# Nanobody replacements against a Dabb family protein

The starting design is a 120-residue nanobody (VHH) modelled against a Dabb family protein from Kiritimatiellota, possibly a single domain of it.

Target sequence: MIKHIVIWTMKEEATLEQKTEMKNRLEALDGKVSELRKIEVGIDDDSGTISLTSEFDSIDDLNAYQEHPDHQAVVGLVRTLVCSRIACDYTA

Starting nanobody: QVKLQQSGGGLVQPGGSLRLSCAASESSFSVNYMGWYRQAPGNQRELVATIARSGVTYYADSVKGRFTISRDNAKNTVYLQMNNLEPGDTAVYYCNLELKVSGRGSLFYWGQGTQVTVSS

Numbering is sequential along each chain, not by an antibody scheme. All structures and effects on binding described here are computed, not measured.

The nanobody covers a helical face of the target and a neighboring strand. Its Tyr33 (CDR1) and Thr50 (CDR2) hydrogen-bond to target Gln72, while Tyr58 (CDR2) lies across target Pro69, Gln72 and Ala73. Framework residues Tyr37, Leu47 and Trp110 cover target Gly76 and Thr80. CDR3 pairs backbone to backbone with the target strand from Cys83 to Ala87, with Phe108 set between strand and helix and Glu98 forming a salt bridge to target Arg79.

Each mutant is built from, and compared with, the best design so far, called the parent.

## Ser54Arg + Arg104Thr

This mutant is predicted to bind more weakly and is set aside. In CDR2, Arg54 forms a salt bridge with target Glu67, which serine only grazed. In CDR3, Thr104 keeps the backbone hydrogen bond to target Ala87 but gives up arginine's packing and its salt bridge to Asp89. Binder Trp110 also leaves target Thr80, so the cost cannot be assigned to one change.

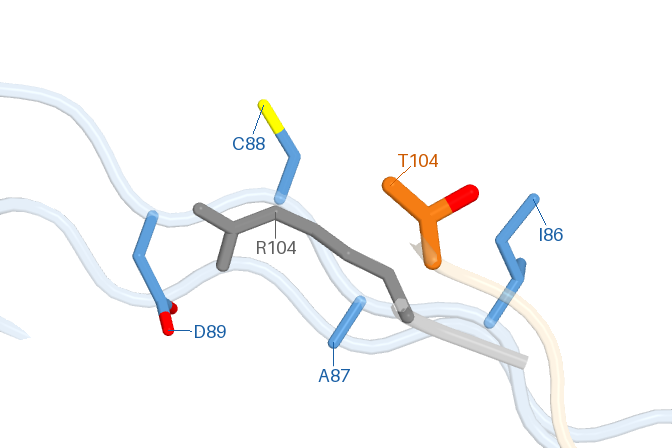
Arg104Thr beside target Ala87 and Asp89, with the old side chain gray, the new one orange and target residues blue. Here and below, any dashes link polar atoms that lie close in one sampled model; a bond that most other predictions lack is treated as absent in the text.

## Arg104Thr + Gly105Leu + Leu107Lys

Predicted binding is improved, and this mutant becomes the parent. Thr104 again keeps its backbone bond and loses the bridge to target Asp89. Leu105 only brushes target Ser84, Arg85 and Ile86, and Lys107 sits more loosely on Ser84 than leucine did. These contacts do not explain the gain, though replacing a flexible glycine may steady CDR3.

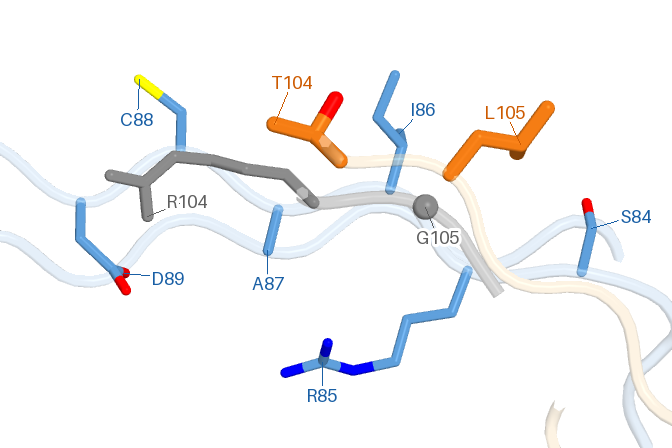
Arg104Thr and Gly105Leu along the target from Ser84 to Asp89.

## Val56His + Ser106Gly + Phe108Tyr

The mutant ranks far worse and is dropped. His56 in CDR2 adds a hydrogen bond to target Glu67, Gly106 retains the backbone bond to Arg85, and Tyr108 keeps phenylalanine's contacts. Since these contacts survive, the cause is uncertain. Glycine may loosen the strand pairing, or the added hydroxyl may be poorly accommodated near target Val82.

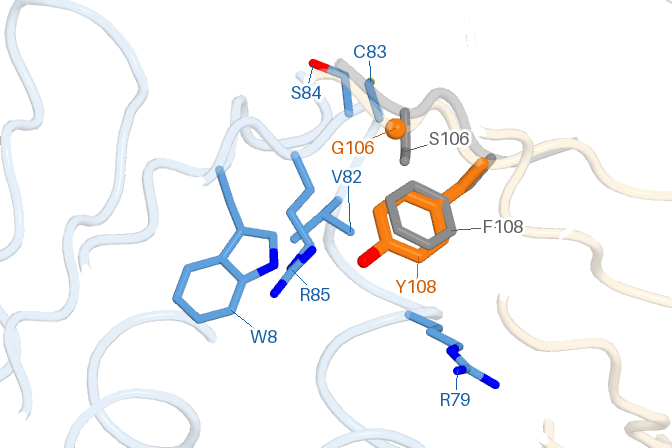
Phe108Tyr and Ser106Gly near target Arg79, Val82 and Arg85.

## Thr104Pro + Phe108Asp

By the model, this mutant is much less likely to bind, and the parent stays. No reliable pose emerges, so explanations are tentative. Proline lacks the backbone NH that strand pairing can use opposite target Ala87. Aspartate puts a small charged group where a ring filled the space among target Arg79, Val82, Ser84 and Arg85.

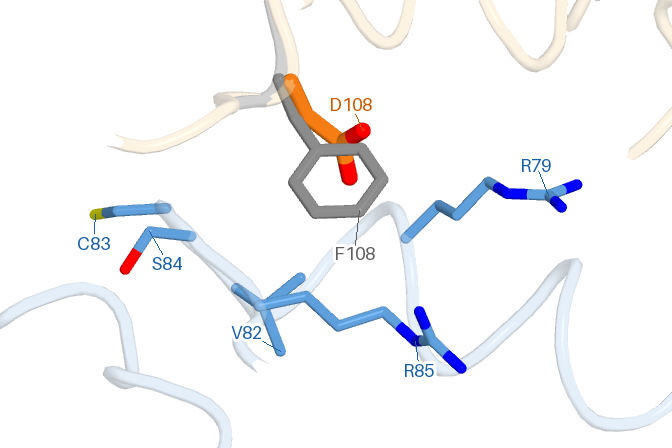
Phe108Asp laid onto the parent's pose, near target Arg79, Val82 and Arg85.

## Tyr33Gly + Glu98Asp

The pair is computed to be strongly unfavorable and is not kept. Gly33 loses tyrosine's hydrogen bond to target Gln72 and its packing against Arg79, and binder Tyr37 loses its bond to the target's Gly76 backbone. Asp98 forms a salt bridge with Arg79, which Glu98 only skims in this parent, but that apparently cannot make up for the losses.

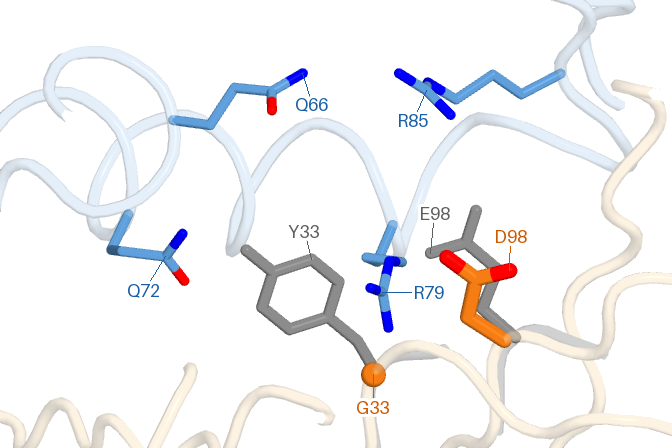
Tyr33Gly and Glu98Asp near target Gln72, Arg79 and Arg85.

## Ser30Asp + Asn96Met

This mutant is predicted to bind more tightly and takes over as the parent. Position 30 in CDR1 makes no lasting target contact before or after. Met96 in CDR3 packs against target Arg79, which asparagine hardly reached; a flexible nonpolar side chain plausibly suits arginine's hydrocarbon stem. Binder Leu105 also settles onto target Ile86, while Thr104 loses its backbone-to-backbone bond with Ala87. Methionine is the likelier contributor, but it is not tested alone.

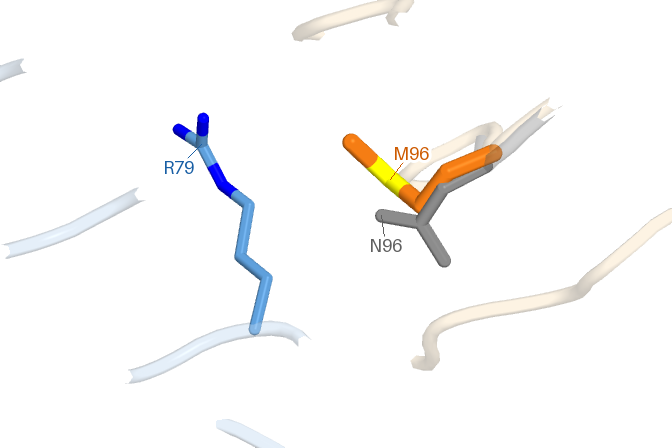
Asn96Met beside target Arg79.

## Tyr33Met + Ser106Ala + Lys107Met

Predicted binding is reduced, leaving the parent in place. Ala106 preserves the backbone bond to target Arg85, and Met107 adds packing on Ser84. Met33, however, loses target Gln72 and scarcely meets Arg79. Losing the ring and hydroxyl that link these two helical residues is the most evident cost.

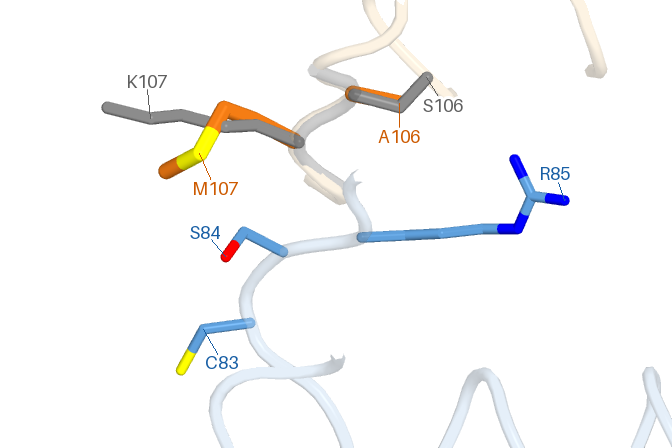
Ser106Ala and Lys107Met along target Cys83, Ser84 and Arg85.

## Tyr33Phe + Tyr58Ile

These replacements rank far worse and are discarded. Phe33 still rests on target Arg79 but has no hydroxyl to bond with Gln72. Ile58 keeps contact with Gln72 while losing Pro69 and Ala73, suggesting that a short branched chain cannot cover this helix as a flat ring does. Binder Arg45 also comes near the like-charged target Lys11.

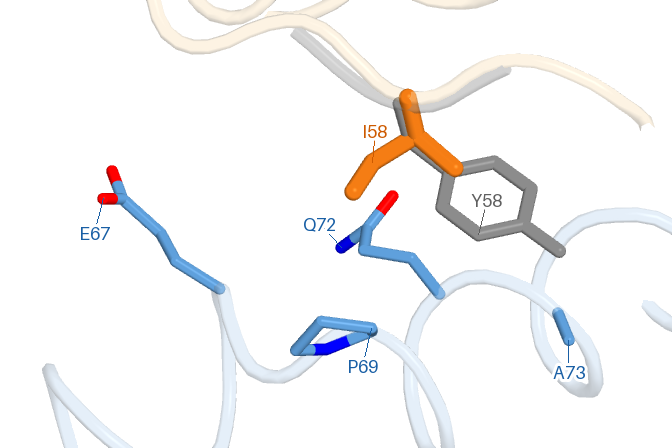
Tyr58Ile near target Pro69, Gln72 and Ala73.

## Tyr33Glu + Val56Lys + Met96Tyr

Much weaker binding is predicted, and the parent is retained. Glu33 forms a salt bridge with target Arg79, Lys56 forms one with Glu67, and Tyr96 hydrogen-bonds to Arg79 while packing against it. Yet position 33 no longer holds target Gln72, and binder Tyr58 slips off Ala73. The new polar contacts, which must compete with water, seem a poor trade for the aromatic fit.

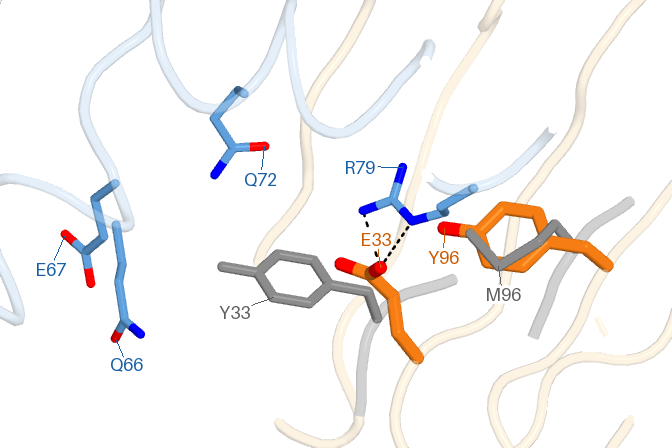
Tyr33Glu and Met96Tyr near target Gln72 and Arg79.

## Thr104Arg + Leu105Gly

Restoring these two starting residues is computed to be unfavorable, so Thr104 and Leu105 stay. Arg104 regains the salt bridge to target Asp89 and backbone pairing with Ala87, but Gly105 loses the packing on Ile86. Leucine's nonpolar contact, or its restraint of the loop, may be worth more than the charge pair.

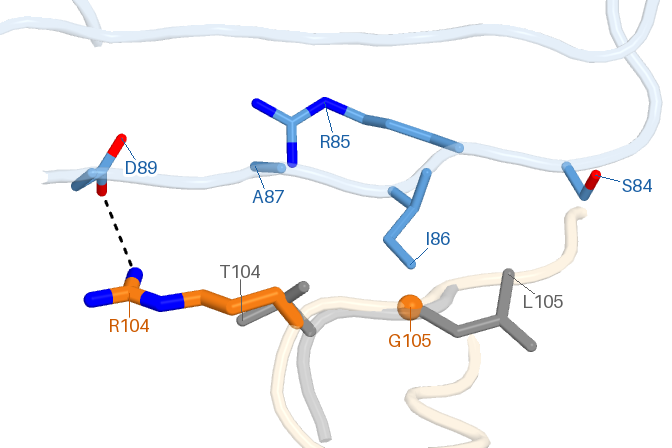
Thr104Arg and Leu105Gly near target Ile86, Ala87 and Asp89.

## Met96Asn + Thr104Arg + Ser106Glu

The mutant ranks worse and is not carried forward. Arg104 and Glu106 form salt bridges with target Asp89 and Arg85, respectively. Meanwhile Asn96 largely lets go of target Arg79, binder Leu105 leaves Ile86, and hydrogen bonds to the target backbone at Gly76 and Ala87 disappear. Added charge pairs again appear unable to replace close packing.

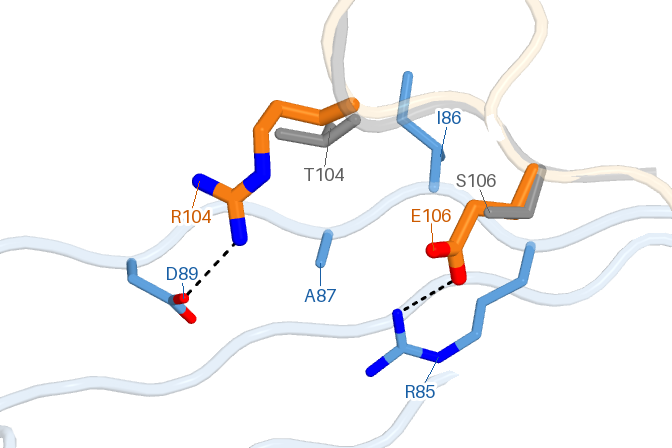
Thr104Arg and Ser106Glu near target Arg85, Ala87 and Asp89.

## Ser54Lys + Tyr58Phe + Thr104Ser

Predicted binding falls sharply, and the mutant is dropped. Lys54, like serine, hardly reaches target Glu67. Phe58 moves from target Pro69, Gln72 and Ala73 to Gly76, Leu77 and Thr80, while Ser104 leaves Ala87 for hydrogen bonds with His4, Gln66, Arg85 and Asp89. The nanobody has evidently shifted, so these contacts say little about each replacement in the parent's pose.

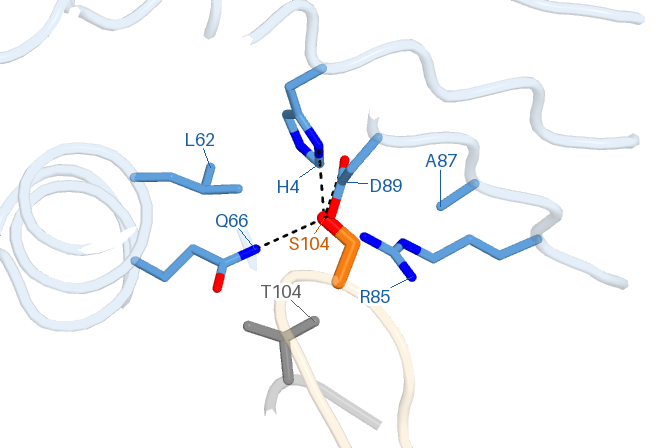
Thr104Ser with the parent laid onto the mutant's pose, near target His4, Gln66, Arg85 and Asp89.

## Tyr33Phe + Tyr58Phe

Removing both hydroxyls is predicted to weaken binding, and both tyrosines are kept. Phe58 retains the packing on target Pro69, Gln72 and Ala73, whereas Phe33 loses Gln72, pointing to position 33 as the likelier cost. The drop is smaller than for Tyr33Phe + Tyr58Ile, which differs only at position 58, so the model prefers a ring to isoleucine there.

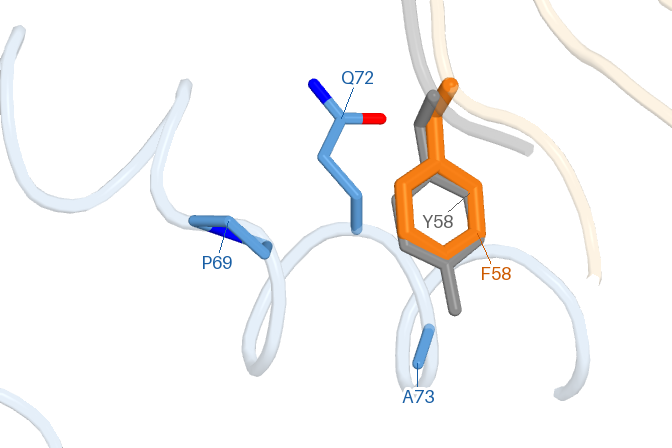
Tyr58Phe against target Pro69, Gln72 and Ala73.

## Ser106Thr + Phe108Trp

This pair is computed to be highly unfavorable, and the parent stands. Thr106 keeps the backbone bond to target Arg85. Trp108 packs against phenylalanine's former neighbors but loses the backbone bond to Cys83, and binder Thr104 changes its hold on target Ala87. The larger ring may push CDR3 out of its preferred alignment with the strand.

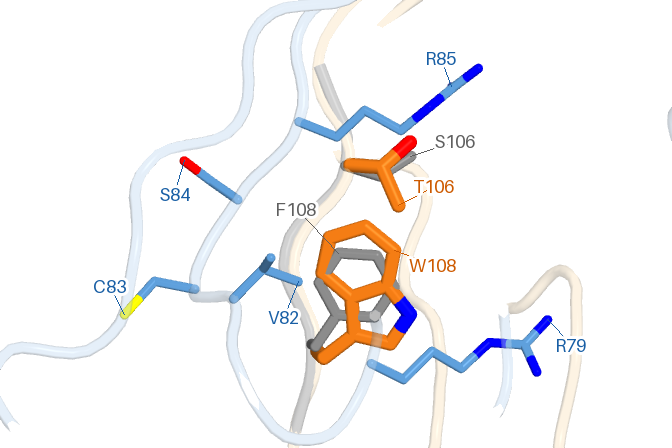
Phe108Trp and Ser106Thr near target Arg79, Val82, Cys83 and Arg85.

## Val56Lys + Thr104Ala + Ser106Glu

Predicted binding is essentially unchanged, so the parent is not replaced. Lys56 and Glu106 add salt bridges to target Glu67 and Arg85. Ala104 gives up threonine's hydrogen bond and packing at Ala87 and instead meets Ile86, which binder Leu105 vacates. Gains and losses may cancel, or these positions may simply be tolerant.

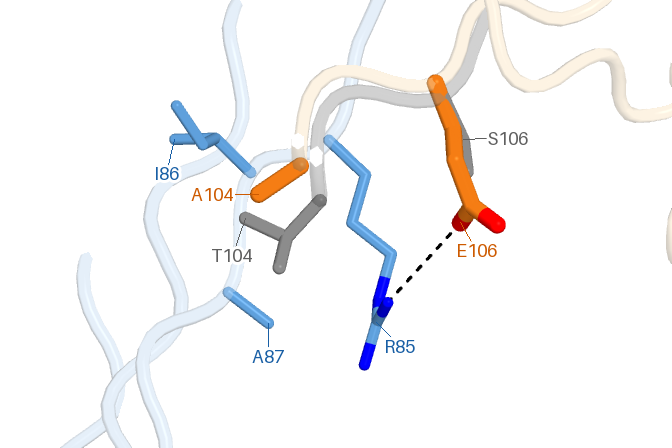
Thr104Ala and Ser106Glu along target Arg85, Ile86 and Ala87.

## Thr50Ser + Tyr58Trp + Phe108Trp

The model finds this mutant far less likely to bind, and it is set aside. It has no dependable pose from which to read contacts. The replacements alter the threonine that bonds to target Gln72 and enlarge the rings beside Pro69 and Val82, which could disturb helix and strand contacts together.

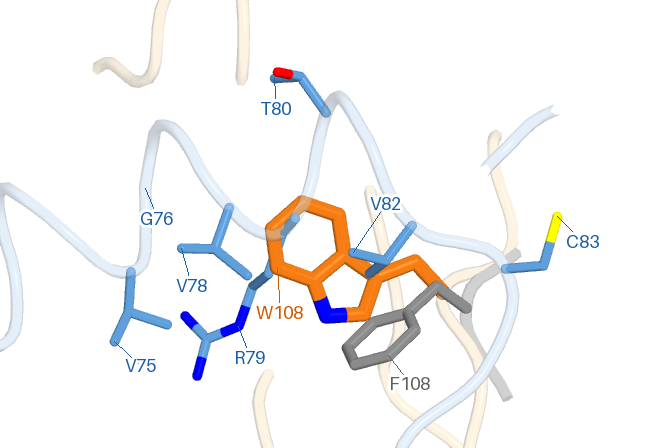
Phe108Trp laid onto the parent's pose, near target Arg79, Val82 and Cys83.

## Tyr33Gln + Tyr58Phe + Phe108Trp

This combination ranks far worse and is not kept. Its placement on the target is uncertain. Glutamine can hydrogen-bond but lacks the ring that Tyr33 lays against target Gln72 and Arg79, and Trp108 may crowd its site. Neither effect can be separated from that of Phe58.

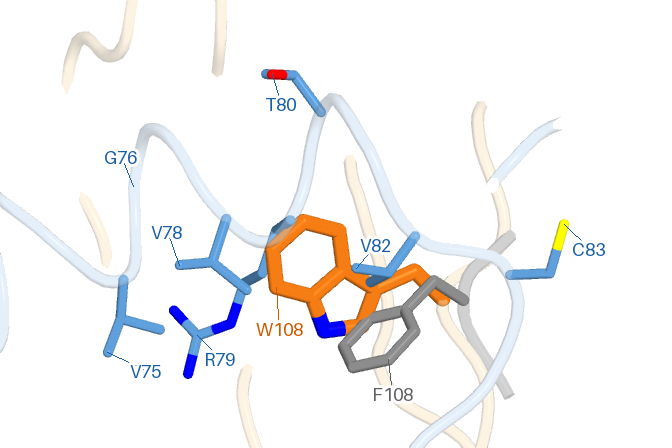
Phe108Trp overlaid on the parent's pose, beside target Val75, Arg79 and Val82.

## Val56Glu + Ser106Asn + Phe108Trp

Predicted binding is greatly reduced, and the parent remains. The model again settles on no trustworthy pose. Glu56 would bring a like charge next to target Glu67, and Asn106 changes a residue paired with Arg85. Every mutant carrying Trp108 ranks far worse, which implicates its bulk, although it never appears alone.

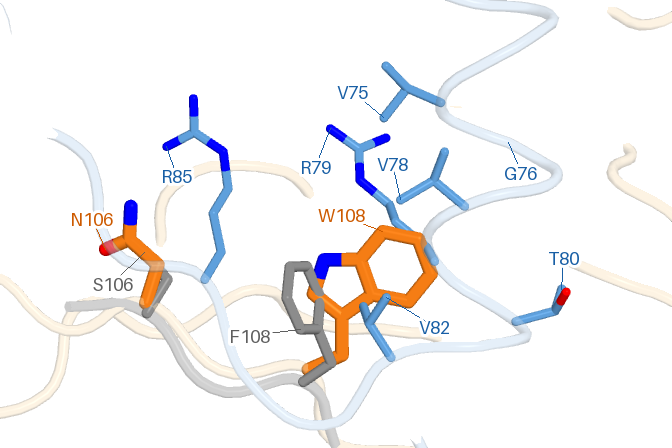
Phe108Trp and Ser106Asn laid onto the parent's pose, near target Arg79, Val82 and Arg85.

## The best design

The best design carries Ser30Asp + Asn96Met + Arg104Thr + Gly105Leu + Leu107Lys. It ranks far better than the start, and its interface is predicted with confidence.

Final nanobody: QVKLQQSGGGLVQPGGSLRLSCAASESSFDVNYMGWYRQAPGNQRELVATIARSGVTYYADSVKGRFTISRDNAKNTVYLQMNNLEPGDTAVYYCMLELKVSGTLSKFYWGQGTQVTVSS

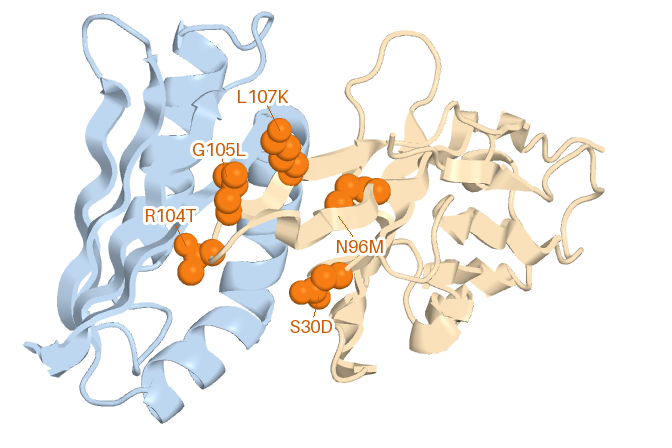
The final complex, with the target pale blue, the nanobody pale orange and side chains that differ from the start as orange spheres.

## What the target wants

On the helical face, the predictions favor binder Tyr33, whose hydroxyl bonds to target Gln72 and whose ring meets Arg79, and an aromatic residue at 58, preferably tyrosine, over Pro69 and Ala73. Binder Thr50 adds a bond to Gln72, while Tyr37, Leu47 and Trp110 cover Gly76 and Thr80. Target Arg79 appears best served by nonpolar packing from Met96 alongside the charge of Glu98.

Along the strand, the predictions favor intact backbone pairing from binder Ser106 and Phe108, with phenylalanine fitted between helix and strand. Leu105 packs on target Ile86 and Thr104 bonds to the Ala87 backbone, though these positions seem more forgiving.

Because replacements come in groups, most single-position preferences are inferences. Still, every mutant that changes Tyr33 or Phe108 ranks worse, and none that adds a salt bridge to target Glu67, Arg85 or Asp89 ranks better. The predictions argue against changing those two rings, putting proline or glycine in the pairing segment, or trading close packing for extra charge pairs.